The target is an antibiotic biosynthesis monooxygenase from Actinomycetota.

Target sequence: MSKIAVLAKLTTVDGKRDDAVSAFAPMFDHVRANEAGTLVYALHKDQNDANVLWFYELYDGQDSLTAHSGSDTMKSLQLKGLLAGRPELTMLDPAAAKGLDF

Starting nanobody, numbered sequentially along the chain: QVQLQESGGGLVQAGGSLRLSCAAAGRTIEIIFAGWFRQAPGKEREFVGTMFWYGKLTYYADSVKGRFIISRDNAKNTVYLQMNSLKPEDTAVYYCAALFFDFFDFFPKLYWGQGTQVTVSS

Backbone model:
């Protein structure tokens, strides 16, 4: 059905960005093993702001986004003390791509 | 803990309408999306429709497009599902789900209601 994209900006506590990347490792393991409907799950370090990470995420539909958001792995992530604020989430309708199927 | 409470279910004749409500109680700060899922006897839970709070985007399952309408009341932290032209195939327990930040968390969590029964008689 309709694919859903998410762009997320995470701001980390000063000096904690690499720890935050490491804290997401169980989520990447879970996505790789169990979430066929999570088509892209990609974490990037911002080159200009040492406290900023970017996720690009692509889901094959709402059911897959809901399953990802509600997974036990997501609930158990050890993020305490690593984030300086709430992620800024931007929900996007895919329009065109090279390298992705949409 | 945060609770989602559905209401508005019941028995209705085919062709009729019902409006479901889902209200959030507790310490909620920002809702990302909210929506409706349903589970008929002997079937897996399936997506019905969702609304993203700030983007005004709505998504519906093909089986309900044009018949069901999601809306919200921000002052009440409530999402609604208007179900029109109901069919016996719409008979199910309807669950509200919402992804939001609670007061003490920097990472959002998905919450589920307990469900409300909708029965559509032929």
């Amino acid at each position: 059905m309709s694919k859903i994209a998410v762009l997320a900006k995470l701001t980390t506590v000063d000096g904690k960005r690499d720890d935050a990347v490491s804290a997401f490792a169980p989520m990447f393991d879970h996505v790789r093993a169990n979430e066929a409907g999570t088509l892209v799950y990609a974490l990037h370090k911002d080159q200009n702001d040492a406290n900023v990470l970017w996720f690009y995420e692509l889901y094959d539909g709402q059911d897959s986004l809901t399953a990802h958001s509600g997974s036990d792995t997501m609930k158990s992530l050890q993020l305490k003390g690593l984030l300086a604020g709430r992620p800024e989430l931007t929900m996007l309708d895919p329009a065109a791509a090279k390298g992705l199927d949409f | 803990q945060v609770q989602l409470q559905e209401s508005g279910g019941g028995l209705v004749q085919a062709g009729g309408s019902l409006r479901l409500s889902c209200a959030a109680a507790g310490r909620t700060i920002e809702i990302i999306f909210a929506g409706w899922f349903r589970q008929a006897p002997g079937k897996e839970r399936e997506f019905v429709g969702t609304m993203f709070w700030y983007g005004k985007l709505t998504y519906y399952a093909d089986s309900v497009k044009g018949r069901f309408i999601i809306s919200r009341d921000n002052a009440k932290n409530t999402v609604y599902l208007q179900m029109n032209s109901l069919k016996p195939e719409d008979t199910a327990v309807y669950y509200c789900a919402a992804l939001f930040f609670d007061f003490f968390d920097f990472f959002p969590k998905l919450y589920w209601g307990q469900g409300t029964q909708v029965t559509v008689s032929s």

Nothing was measured in the lab; all structures and effects on binding here are model predictions.

The first trial, Y54N/L57H in the binder's CDR2, came out ahead in the prediction and became the best design so far. Tyr54 had made no steady contact, whereas Asn54 hydrogen-bonded to the backbone of the target's Leu89. Leu57 had only grazed the target's Met91 and Asp93, and His57 formed a hydrogen bond with Asp93. Both swaps gave polar groups a partner, so either may have helped.

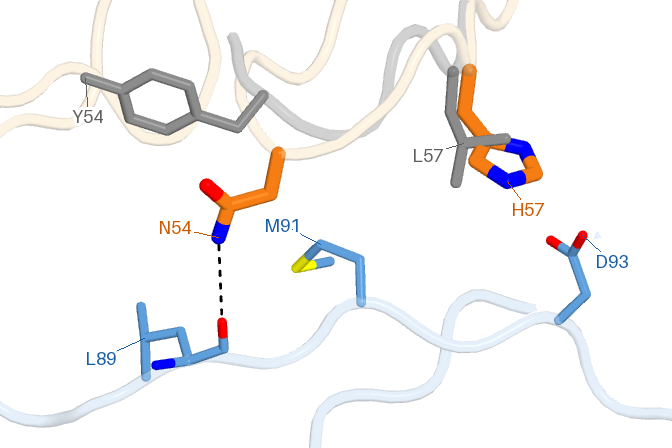
Y54N and L57H near the target's Leu89, Met91 and Asp93, with old side chains in gray, new ones in orange and target residues in blue. Dashes in these pictures mark polar contacts in a single prediction; a bond that most other predictions lack is treated as absent in the text.

F52V/F103W underperformed in silico and was dropped. In CDR2, Phe52 had lain against the target's Gln62, Leu65 and Met91, but the shorter valine reached only Met91. The binder's Asn54 also lost its hydrogen bond. In CDR3, Trp103 merely brushed the target's Arg86, as phenylalanine had.

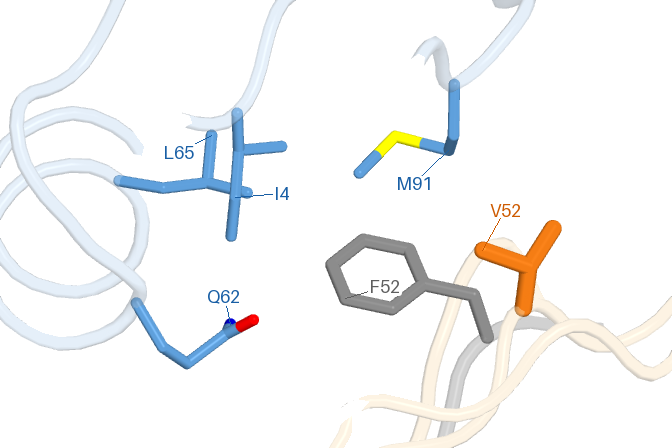
F52V with the target's Gln62, Leu65 and Met91.

With F52H/F101Y, the modelled interaction got weaker. His52 kept the target's Met91, reached Ile4 and hydrogen-bonded to Gln62, but let go of Leu65. In CDR3, Tyr101 stayed against the target's Arg86 and traded packing on Pro87 for a hydrogen bond to its backbone. The new bonds may not have repaid the lost nonpolar contact and the Asn54 bond, which disappeared again.

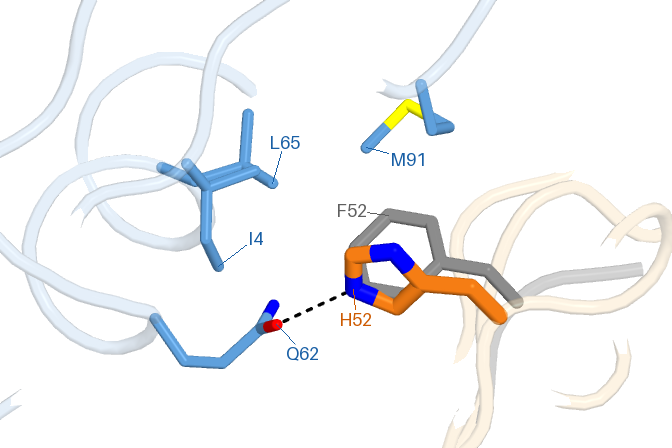
F52H with the target's Ile4, Gln62, Leu65 and Met91.

F33M/F52Y came out far behind in the prediction. Phe33, in CDR1, had rested on the target's helical Leu65 and Thr66, and Phe52 shared Leu65. The variant could not be placed reliably, so it is unclear whether the flexible methionine or the added hydroxyl was the problem.

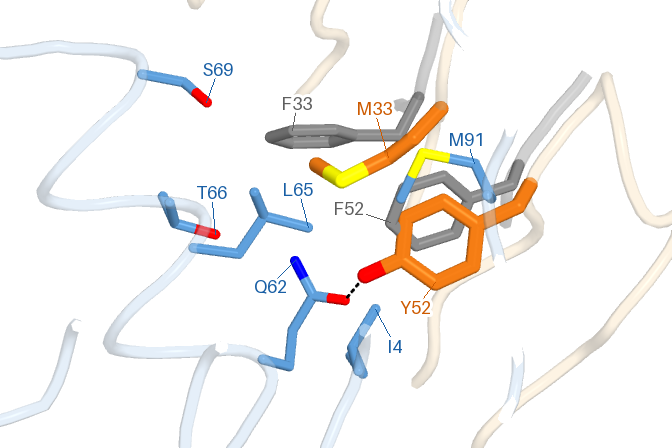
F33M and F52Y near the target's Gln62, Leu65, Thr66 and Met91.

I29T/I32N/F107W was computed to be strongly unfavorable, and its binding position was uncertain. The binder's CDR1 isoleucines had leaned on the target's Arg86 and Leu89, respectively, while Phe107 in CDR3 had nestled among Phe24, Met74, Leu79 and Pro87. Making CDR1 more polar or crowding that hydrophobic site could each have been costly.

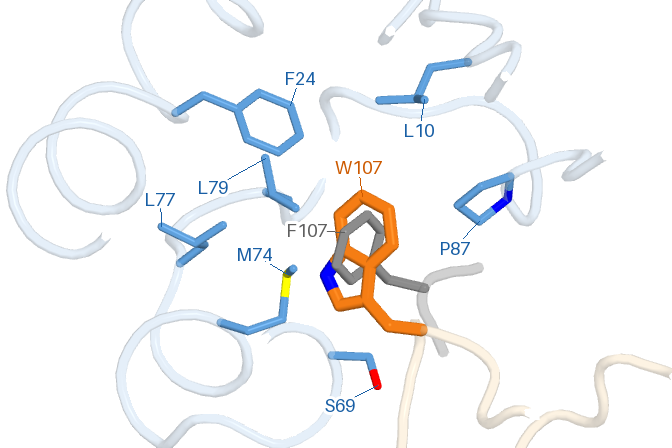
F107W with the target's Phe24, Met74, Leu79 and Pro87.

F33M/Y59F/F103R underperformed badly in silico, again without a trustworthy complex. Besides removing the Phe33 ring, it took the hydroxyl from CDR2's Tyr59, which lay against the target's Ser2 and Ile4. It also introduced a positive charge where Phe103 had brushed the target's Arg86, a possible source of repulsion.

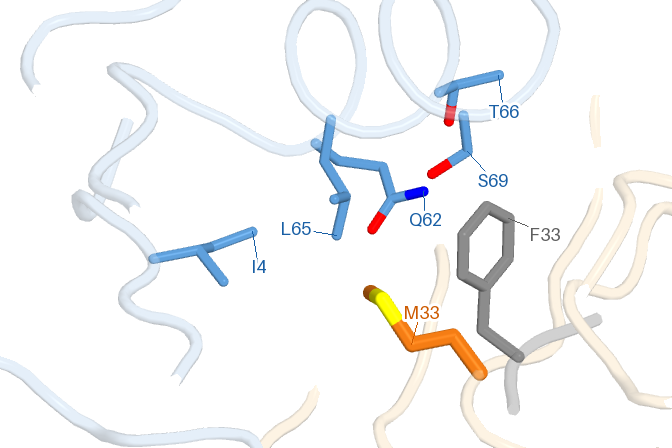
F33M near the target's Leu65 and Thr66.

For F33I/N54Y/F101L, the modelled interaction became much weaker. Aliphatic side chains replaced the rings that had covered the target's Leu65 and Thr66 (Phe33) and Arg86 and Pro87 (Phe101), and the asparagine bonded to Leu89 reverted to tyrosine. No dependable structure emerged, but hydrophobicity alone may not substitute for a flat aromatic face.

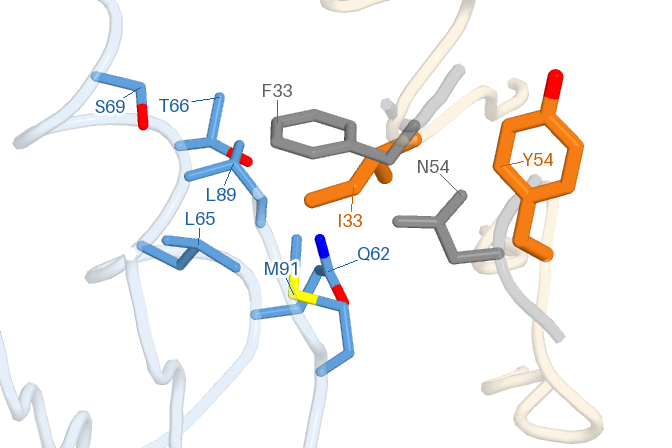
F33I and N54Y near the target's Leu65, Thr66, Leu89 and Met91.

F101P/D105N/F107N, all in CDR3, was predicted to be very harmful. It removed the Phe101 and Phe107 rings, which both touched the target's Pro87, and neutralized Asp105, which had made only glancing contact with the target's Arg86. Proline could also have reshaped the loop, though the complex was too uncertain to tell.

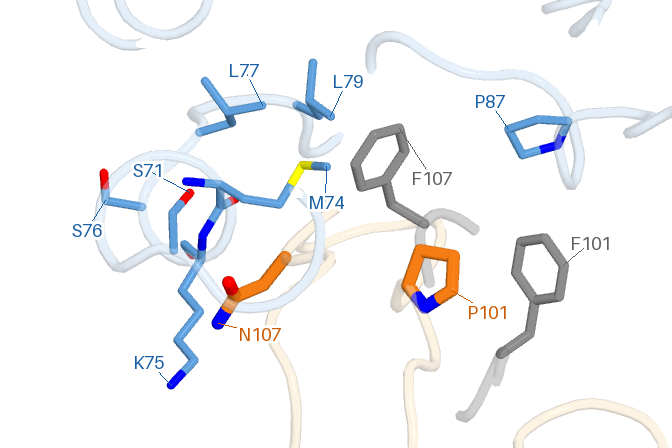
F101P and F107N, laid onto the earlier design's pose, near the target's Met74, Leu79 and Pro87.

G55N/F107K outperformed the best design so far in silico and replaced it. In CDR2, Asn55 just grazed the target's Met91, where glycine had made no steady contact. Lys107 gave up the ring's contacts with the target's Phe24, Met74 and Pro87, but lay along Leu77 and Leu79 and hydrogen-bonded to the backbone of Lys75 and Leu77. Lysine plausibly suited this spot because its long chain can pack while its amine reaches backbone carbonyls. Elsewhere, the binder's Glu30 gained a salt bridge to the target's Arg86 and Phe103 settled against the same residue, although Ile29, Phe33 and Phe52 each gave up some packing.

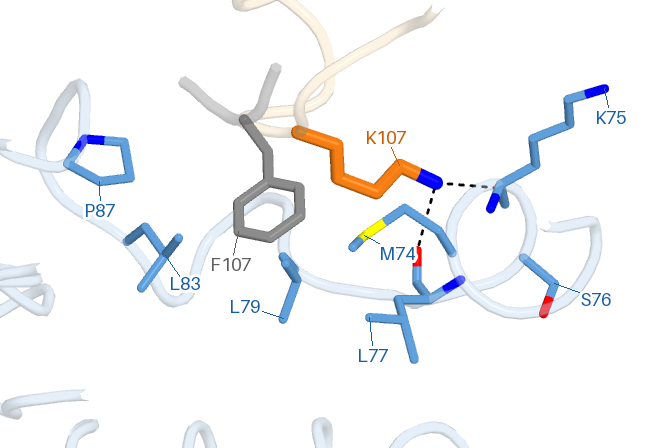
F107K with the target's Met74, Lys75, Leu77 and Leu79.

H57G/F106Q came out behind in the prediction. Glycine removed what had become a faint contact between His57 and the target's Asp93. In CDR3, Phe106 had covered the target's Leu83 and Gly85; glutamine kept Leu83 and hydrogen-bonded to the backbone from Gly81 to Leu83. The binder's Lys107, however, no longer packed against Leu77 and Leu79.

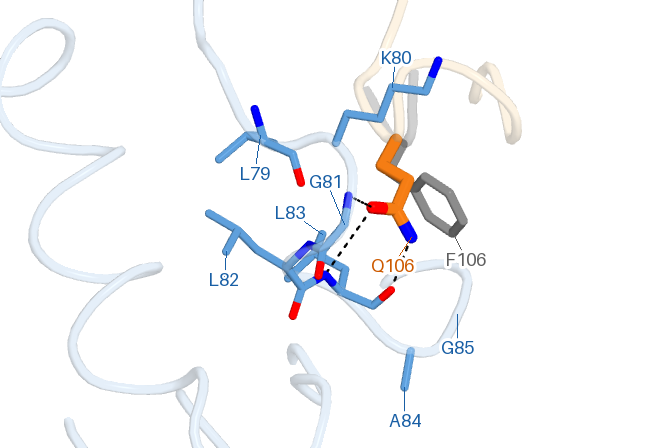
F106Q beside the target's loop from Leu79 to Gly85.

F52W/F101G was computed to be highly unfavorable. Trp52 touched the same target residues as Phe52, Leu65 and Met91, while Gly101 abandoned Gly85, Arg86 and Pro87. Losing that ring, and perhaps loosening CDR3, seemed the likelier cause. A hydrogen bond gained between the binder's Tyr59 and the target's Asp93 did not compensate.

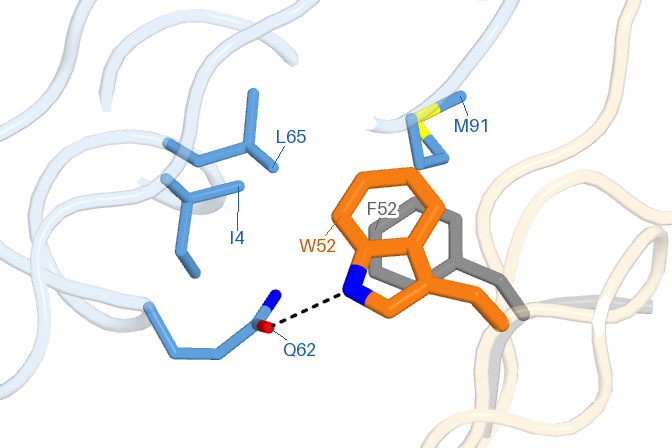
F52W with the target's Leu65 and Met91.

N54V/F101W/P108F strengthened the modelled interaction and became the best design so far. Val54 gave up the bond to the target's Leu89 and only skimmed Leu89 and Met91. Trp101 held the target's Arg86 and Pro87, though not Gly85. In CDR3, Phe108 kept proline's contact with Met74 and added Pro87, the residues Phe107 had once helped cover. The binder's Phe104 backbone and Phe106 ring also engaged the target's Lys80, while Lys107 left Leu77 and Leu79. More aromatic surface around Pro87 may explain the gain, but no swap was tested alone.

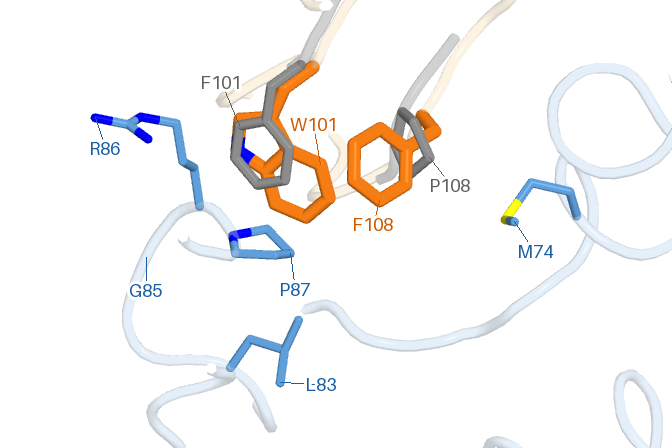
F101W and P108F with the target's Met74, Arg86 and Pro87.

V54N/H57G/F106Q was predicted to be harmful. Asn54 restored the bond to the target's Leu89, and Gly57 lost the light touch on Asp93. Gln106 stayed against the target's Lys80 and bonded to the Gly81 and Leu83 backbone, but gave up packing on Leu83 and Gly85. The binder's Phe103 also slipped off Arg86. Once more, added hydrogen bonds did not bring a better result.

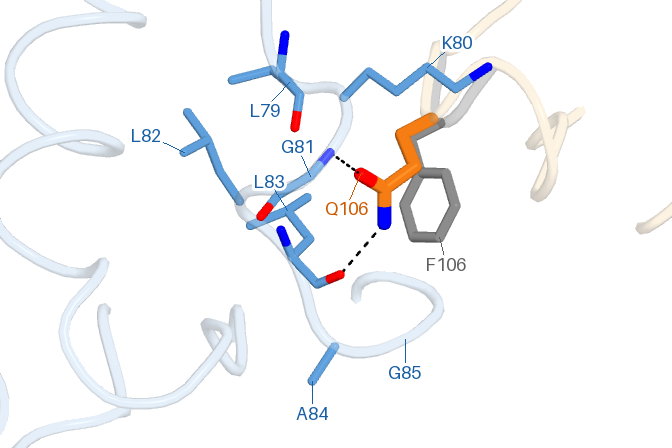
F106Q with the target's Lys80, Gly81, Leu83 and Gly85.

F33Y/V54N/F106Q fell far behind in the prediction. Asn54 and Gln106 behaved as in the previous trial, Tyr33 hydrogen-bonded to the target's Thr66 instead of packing on it, and the binder's Phe104 lost its backbone bond to Lys80. The steeper drop suggested that a hydroxyl was unwelcome at position 33, although the two variants also differed at position 57.

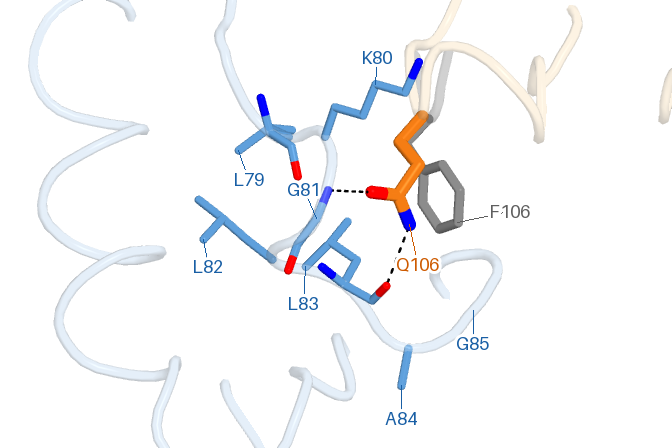
F106Q near the target's Lys80, Gly81 and Leu83.

F106Q/L110F underperformed in silico. Gln106 again exchanged packing for backbone bonds. In CDR3, Phe110 kept leucine's contacts with the target's Thr66 and Gly70 and added Ser69. The binder's Phe33 shifted from Thr66 to Leu65 and Ser69, and Lys107 stopped packing against Lys75.

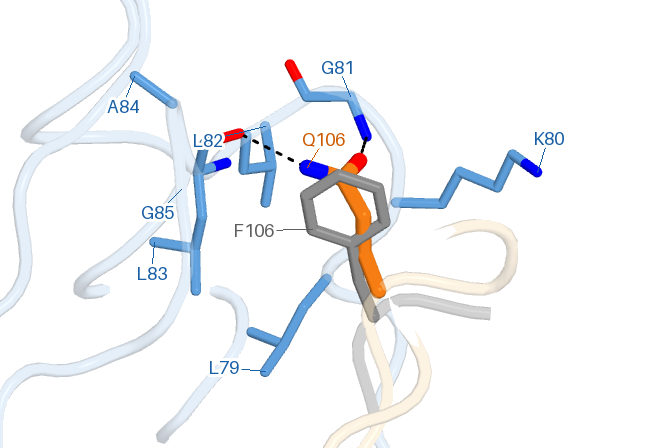
F106Q along the target's Lys80 to Gly85 stretch.

I32L/F106Q was computed to be unfavorable. Leu32 in CDR1 sat more closely on the target's Leu89 than isoleucine had, and Gln106 made the same exchange. The shift of Phe33 and the loss at Lys107 recurred, and the binder's Thr50 lost its hydrogen bond to the target's Gln62. Every variant containing Gln106 had trailed, which pointed toward that swap without isolating it.

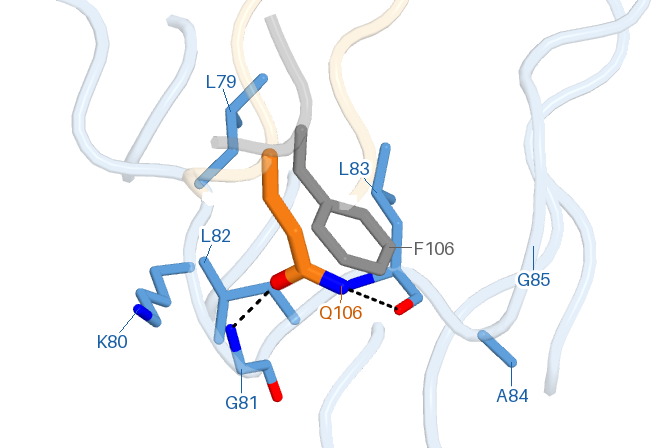
F106Q facing the target's Lys80, Leu83 and Gly85.

The best design overall came from the twelfth trial and carried Y54V/G55N/L57H/F101W/F107K/P108F. It came out far ahead of the starting nanobody in the prediction, with a confidently modelled interface.

Its sequence: QVQLQESGGGLVQAGGSLRLSCAAAGRTIEIIFAGWFRQAPGKEREFVGTMFWVNKHTYYADSVKGRFIISRDNAKNTVYLQMNSLKPEDTAVYYCAALFWDFFDFKFKLYWGQGTQVTVSS

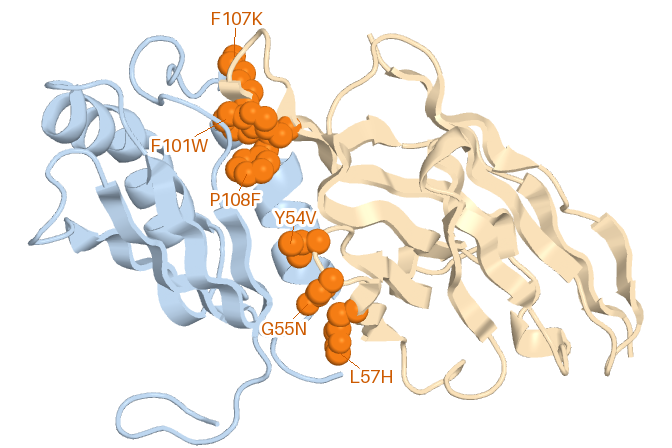
The whole final complex, with the target in pale blue, the binder in pale orange and side chains that differ from the start as orange spheres.

For this target, the predictions favor an aromatic CDR3 spread over the loop from Lys80 to Pro87. That means the binder's Trp101 on Arg86 and Pro87, Phe103 on Arg86, Phe106 on Lys80, Leu83 and Gly85, and Phe108 on Met74 and Pro87. Charged binder residues fit where they have partners, with Glu30 pairing with Arg86 and Lys107 reaching the Lys75 backbone.

On the target's helix from Gln62 to Gly70, the predictions favor mostly nonpolar cover. The binder's Phe33, Leu110 and framework residues Phe37 and Trp112 surround Thr66, Leu99 meets Ser69, Phe47 and a hydrogen-bonding Thr50 hold Gln62, and Phe52 bridges Leu65 and Met91. Nearby, the binder's Tyr59 rests on Ile4.

The predictions argue against replacing the binder's Phe33 or Phe52, putting a nonaromatic residue at 101, or trading the Phe106 ring for glutamine's hydrogen bonds. Each of these always came with other swaps, so the advice rests on repeated patterns rather than isolated tests.